Side-chain preferences of a minibinder against a YokE-like PH domain

The target is a YokE-like PH domain-containing protein from Lactobacillaceae. Its binding site consists mostly of loops, which present a phenylalanine and a run of three leucines among polar residues.

Target sequence: MAKQSTENVERLREIENQMDRAGVSDLFGTKKEVKALPTILDVEETIIYATSGIVGTGTVLVVVTDKRLLFVDRGLIYGTNFREIPFSKINAVNYSTRLLLADISIDNGANTTKIDNVNKKTAPIFVDKLKGAIASFQDNANSPVNASSSNSLADELTKLSGLKDAGILTEDEFNQQKAKLLNN

Starting minibinder, 63 residues: SPPLIEFKTLDELARYMAALIEKLGFTKLEAYRMAAAVSGFSPDDKEVIEELRQIYDHYERNQ

In silico complex, binder last:
Amino acid sequence: MAKQSTENVERLREIENQMDRAGVSDLFGTKKEVKALPTILDVEETIIYATSGIVGTGTVLVVVTDKRLLFVDRGLIYGTNFREIPFSKINAVNYSTRLLLADISIDNGANTTKIDNVNKKTAPIFVDKLKGAIASFQDNANSPVNASSSNSLADELTKLSGLKDAGILTEDEFNQQKAKLLNN
Amino acid sequence: SPPLIEFKTLDELARYMAALIEKLGFTKLEAYRMAAAVSGFSPDDKEVIEELRQIYDHYERNQ
Repeated sequence: MAKQSTENVERLREIENQMDRAGVSDLFGTKKEVKALPTILDVEETIIYATSGIVGTGTVLVVVTDKRLLFVDRGLIYGTNFREIPFSKINAVNYSTRLLLADISIDNGANTTKIDNVNKKTAPIFVDKLKGAIASFQDNANSPVNASSSNSLADELTKLSGLKDAGILTEDEFNQQKAKLLNN
Repeated sequence: SPPLIEFKTLDELARYMAALIEKLGFTKLEAYRMAAAVSGFSPDDKEVIEELRQIYDHYERNQ
């Protein structure tokens, strides 16, 4: 019990640091759900992004990890519920924006999960991070050679240069992103 | 029109409305209209007022 509690405190601190580094800022109404994450995440599982929103009638914390999409909500006073969507089951991710709020839609074949009341400013970031996490998960699962080894910075710079060459990024945008990658 | 206040999170916006209501005695509608105006929207825009109502309701639920 005491060992488990100490490990959960350290794990929670690490999780909160990961969220800060990822730029997670909109956890409105879900701070208690964050405290449950040490008991839900696998030991080596990392957080890529997170947001709060409404699914059905409940406030949920929605978390993108390196391997799945998690929905965490408060159950009864002493309980926490969660549901996951494995990345292999996600067929499409979309969002739509209103004046202040946005909705995110996750299509997993038989069902569509809608996350309402998301901050309009964070919804595109969430969707981009989720699509990136799914793509990264699929590449690792399908590749006999792990591309995330010592070449990952070079791979990111190559992708970034390709976006500039394709005209998707301006030279100023490219230089800004290049500097961000090199500074970590 | 450009906003007078840029709120970075929905929590900041909800806390602004809460302060108007709780500390300055605004009605909820007056707070929504003020929040709309300072965010650069018309205080008569029914869509932004409804979104502000949803934001404040969410805030109240989680107090």

Binder helices 1 and 3 meet around target F28, and helix 3 also lies against the target's R98–L101 loop. All structures and effects on binding described here are computed rather than measured. Each trial mutates the template, the best design so far; mutations always refer to the binder.

1. L10F+I55L alters L10, which touches target F28, L101 and N119, and I55, which touches target L100 and L101. The modelled interface deteriorates sharply. The variant cannot be placed reliably, so there are no contacts to explain the loss.

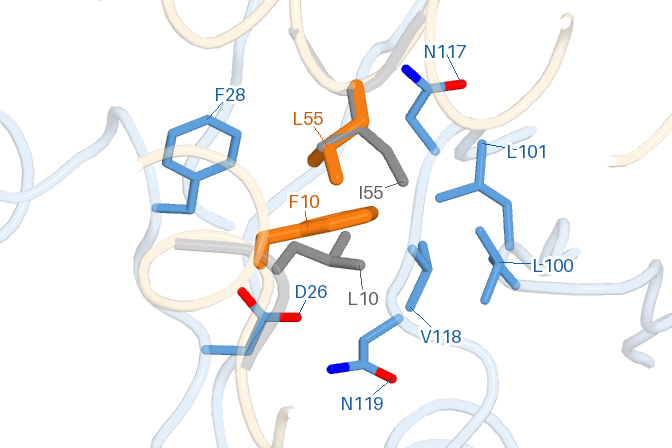
L10F+I55L overlaid on the template's pose near target F28, L100 and L101, with old side chains gray, new ones orange and target residues blue. In every panel, a dashed line is a polar contact in that particular model; the description keeps to bonds found in a majority of the models.

2. Q54E replaces a glutamine that hydrogen-bonds to target R98. Predicted binding is improved, and the variant becomes the template. The glutamate forms a salt bridge with R98, probably gaining charge attraction with little change in shape.

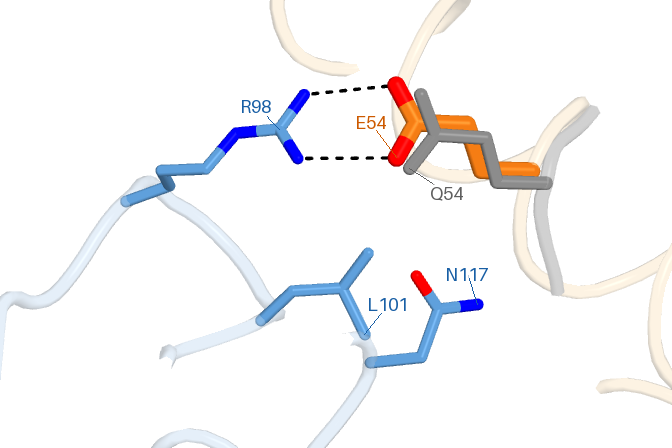
Q54E beside target R98, L101 and N117.

3. E47V+E51Y+I55M changes three helix 3 residues. E47 grazes target L99, E51 hydrogen-bonds to the backbone of target L99, L100 and L101, and I55 rests on the last two. The combination is predicted to be strongly deleterious, with no dependable pose. Losing the E51 carboxylate, well suited to accepting bonds from backbone amides, is a plausible but unisolated cause.

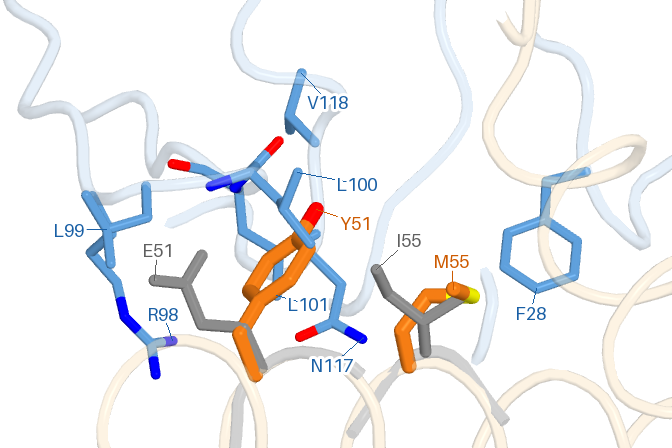
E51Y+I55M overlaid on the template's pose near target F28 and R98–L101.

4. F41M+E51R+E54Q replaces the ring lying on target L99 and L100, the backbone-binding glutamate, and the salt-bridge partner of target R98. The variant comes out far behind in the prediction, and its placement is uncertain. Removing two negative charges and adding an arginine near target R98 probably turns attraction into repulsion.

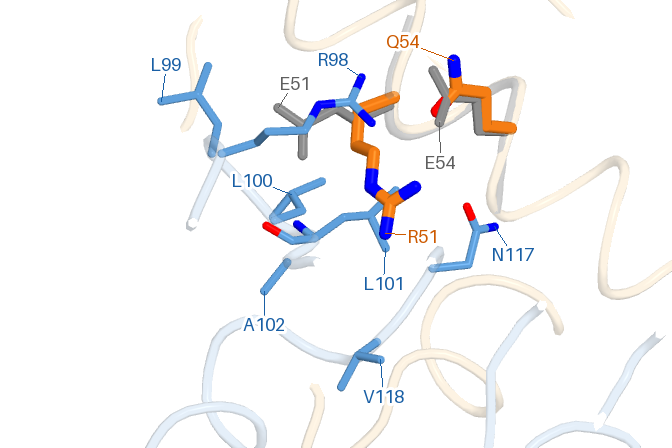
E51R+E54Q overlaid on the template's pose at target R98–A102.

5. F41Y+H58Q changes loop residue F41, on target L99 and L100, and helix 3 residue H58, which touches target F28 and I54 and hydrogen-bonds to T59. The modelled interaction gets stronger, and both mutations are kept. The old contacts persist, while Y41 adds a hydrogen bond to the target's L99 backbone and Q58 adds one to target N117. Either bond could account for the gain.

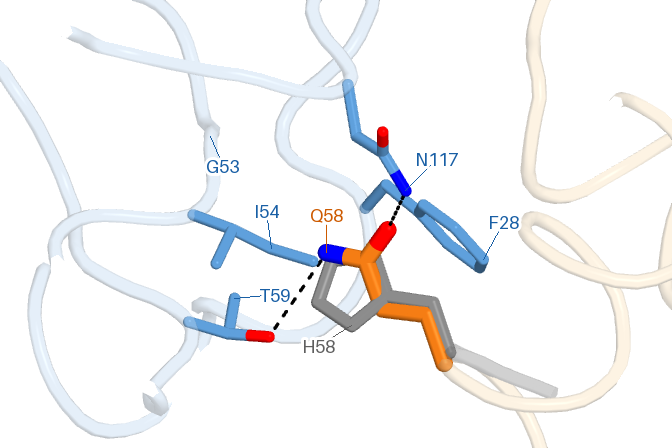
H58Q among target F28, I54, T59 and N117.

6. L10F+I55L returns on the updated template, where L10 touches target D26, F28, L101 and N119, and I55 spans target F28, L100 and L101. Predicted binding is essentially unchanged, and the template stays. F10 keeps the same partners, whereas L55 reaches only target F28. The contrast with trial 1 suggests that the polar contacts acquired since then help the interface tolerate this pair.

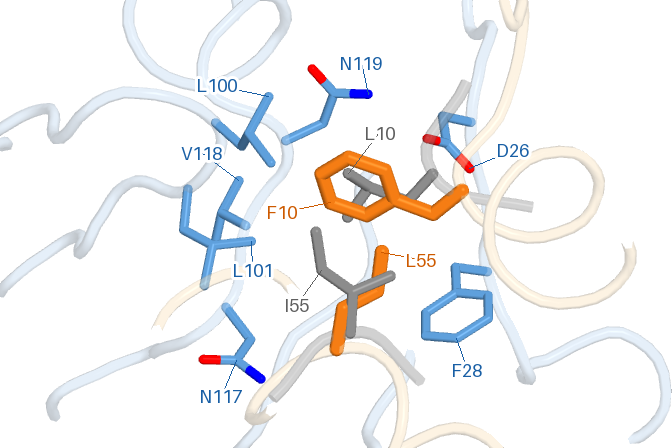
L10F+I55L near target D26, F28, L100 and L101.

7. A14M lengthens a helix 1 alanine that sits against target F28. Predicted binding is greatly reduced. M14 finds no stable partner, binder I55 and Y59 lose touch with target F28, and binder F7 loses its backbone hydrogen bond to target K121. There appears to be too little room for methionine, which disturbs the packing around the target's ring.

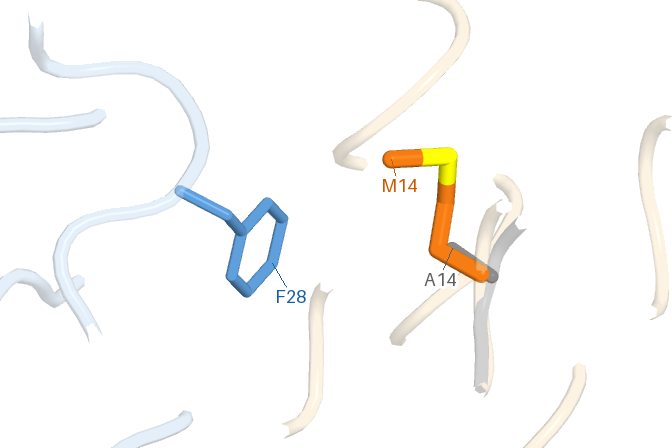
A14M beside target F28.

8. A14Y+E51Y+N62G replaces the alanine on target F28, the glutamate holding the target's leucine loop, and N62, which touches target G29 and hydrogen-bonds to T59. The modelled interface deteriorates severely, leaving no trustworthy pose. Crowding at position 14, lost hydrogen bonds and a helix end loosened by glycine could all contribute.

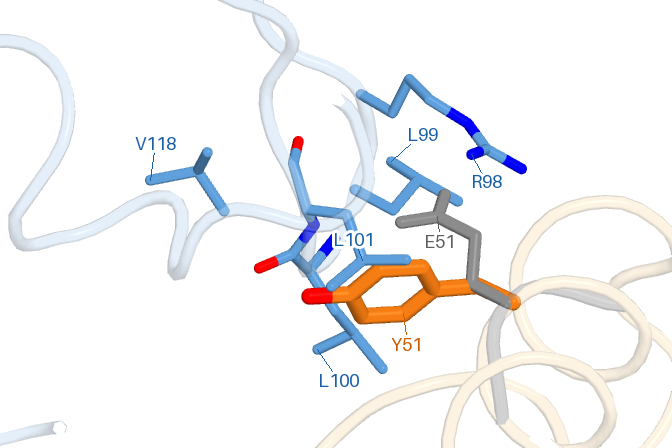
E51Y overlaid on the template's pose at target R98–L101.

9. L10F+D45N+V48I changes L10, on target D26, F28, L101 and N119; loop residue D45, which skims target L99; and V48, on target L100. The variant comes out ahead in the prediction and becomes the template. F10 now reaches target L100 and I48 adds target L99, while N45 remains peripheral. Fuller hydrophobic coverage of the leucines is the likely reason, although no single mutation can be credited.

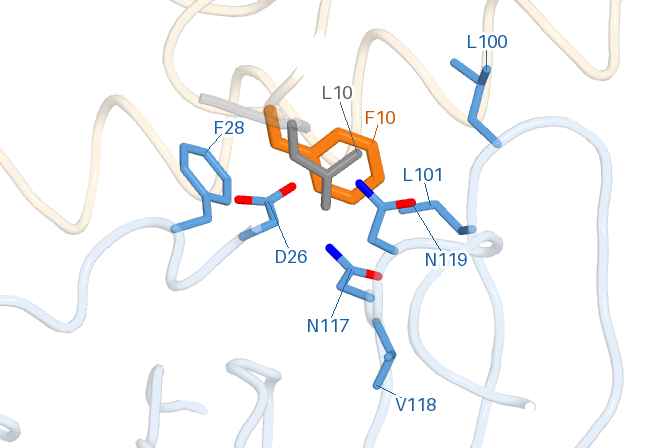
L10F among target F28, L100, L101 and N119.

10. Y16F+Q58H alters Y16, which has no persistent target contact, and Q58, which hydrogen-bonds to target T59 and N117. The modelled interaction gets weaker. F16 also lacks a partner, and H58 keeps the T59 bond but loses that to N117. Together with trial 5, this suggests that the glutamine amide is useful for linking both, though an effect of Y16F is not excluded.

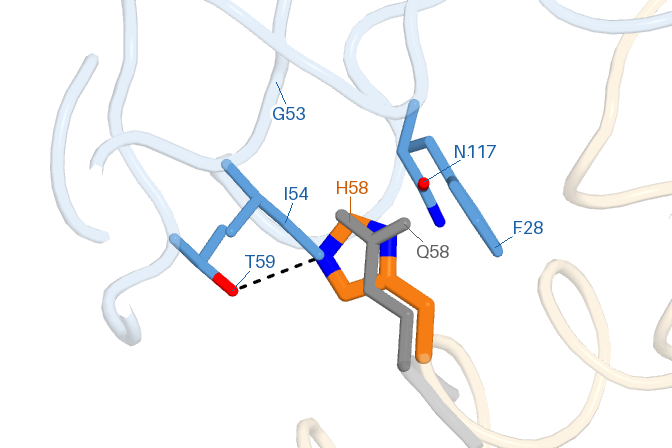
Q58H near target F28, I54, T59 and N117.

11. E54S+Y59H replaces E54, which pairs with target R98 and touches L101, and Y59, which lies on target F28. The pair is predicted to be neutral and is not kept. S54 hydrogen-bonds to target N117, and H59 still meets target F28. The new bond may offset the salt bridges to R98 lost from binder positions 51 and 54.

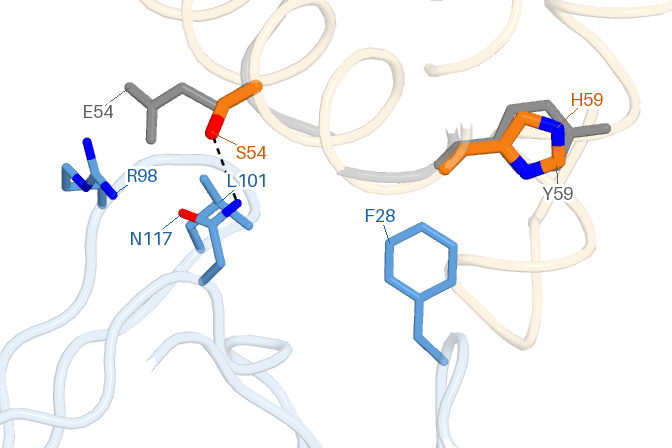
E54S+Y59H with target F28, R98, L101 and N117.

12. F10M+Y59I exchanges two aromatic residues that touch target F28, with F10 also contacting target L100, L101 and N119. Predicted binding is reduced by a wide margin. Both replacements still touch F28, but M10 misses target L100, and binder E54, I55 and N62 lose packing on target L101, F28 and G29, respectively. The rings may help seat helix 3, though their roles are not separated here.

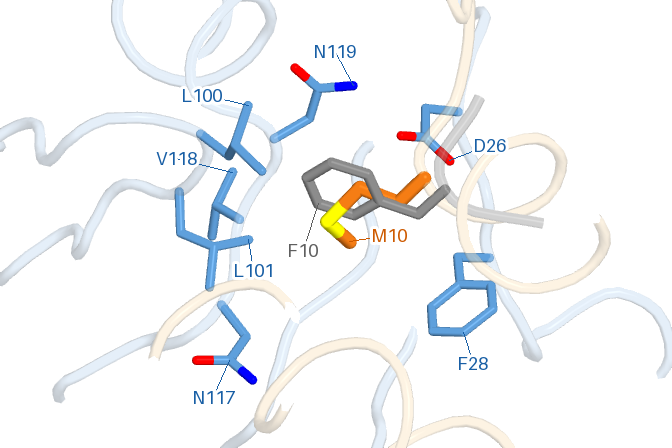
F10M near target F28, L100, L101 and N119.

13. E50S+E51R+Y59M changes E50, at the fringe of target R98; E51, which pairs with R98 and binds the adjoining backbone; and Y59, on target F28. The modelled interaction gets much weaker, and no reliable arrangement emerges. Arginine cannot accept the hydrogen bonds that glutamate does, a likely factor here as in trial 4.

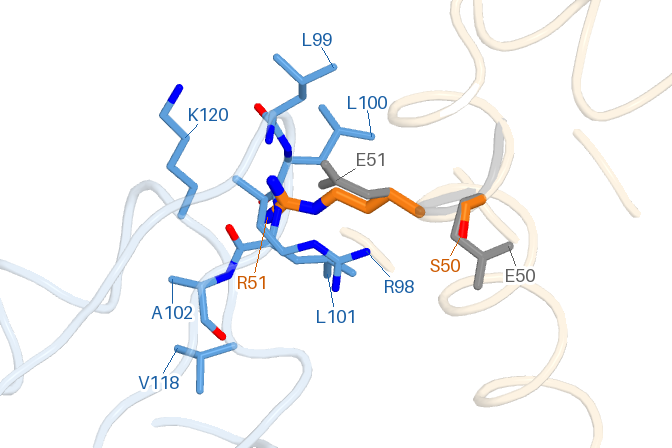
E50S+E51R overlaid on the template's pose at target R98–A102.

14. F10I+N45F replaces the ring spanning target F28, L100, L101 and N119, and an asparagine that only brushes target L99. The variant falls behind in the prediction. F45 packs against L99, but binder Y41 loses that contact, I10 misses target L100, and binder E51 loses its salt bridge. Shorter reach at position 10 or competition for L99 may be responsible.

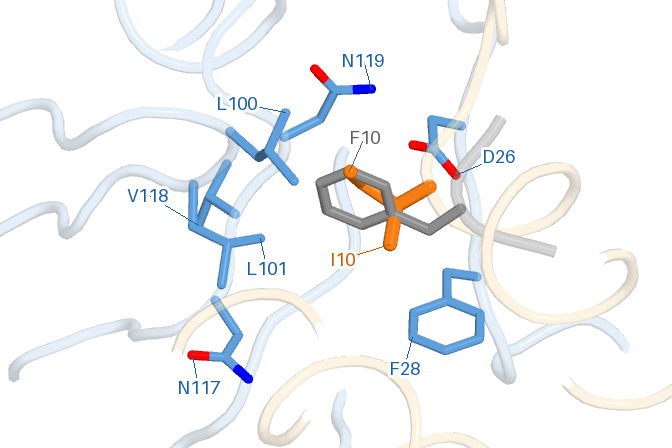
F10I near target F28, L100, L101 and N119.

15. I55L alone shifts the branch point of a side chain touching target F28, L100 and L101. Predicted binding is about the same, so the template is retained. L55 contacts only F28, as in trial 6, and binder F10 trades target L100 for V118. The contacts do not explain why this narrower packing is tolerated.

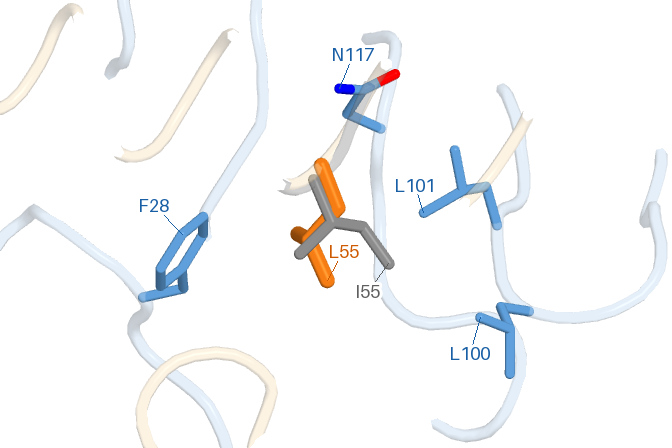
I55L beside target F28, L100 and L101.

The best design is that of trial 9, carrying L10F+F41Y+D45N+V48I+Q54E+H58Q. Its interface is modelled with confidence, and its predicted binding is greatly improved over the start.

Final sequence: SPPLIEFKTFDELARYMAALIEKLGFTKLEAYRMAAAVSGYSPDNKEIIEELREIYDQYERNQ

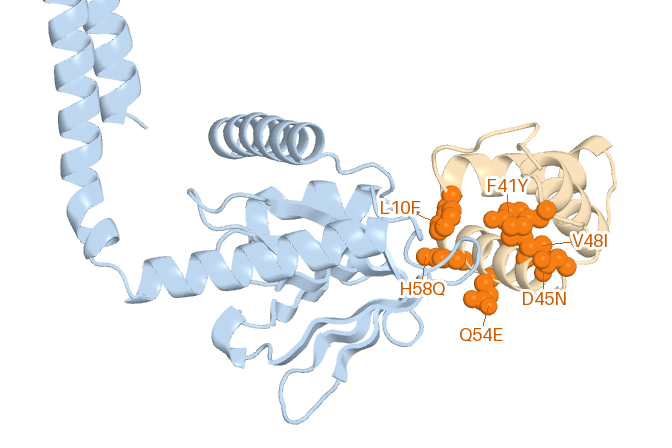
The final complex, with the target pale blue, the binder pale orange and side chains that differ from the start as orange spheres.

The predictions favor a binder that encloses target F28 and covers the L99–L101 loop. Binder position 14 is best left as alanine, with phenylalanine at 10 and a ring at 59, where histidine appears tolerated in place of tyrosine. Y41, I48 and L52 cover the target's leucines, and position 55 accepts isoleucine or leucine in the final template.

Among polar contacts, the predictions favor glutamate at 51 against the target's loop backbone and glutamine at 58 between target T59 and N117. At 54, glutamate facing target R98 is preferred to glutamine, although serine may serve. Changes to avoid are bulk at 14, the joint loss of rings at 10 and 59, and tyrosine or arginine at 51. Every variant lacking E51 fares far worse in the prediction, though each also carries other mutations.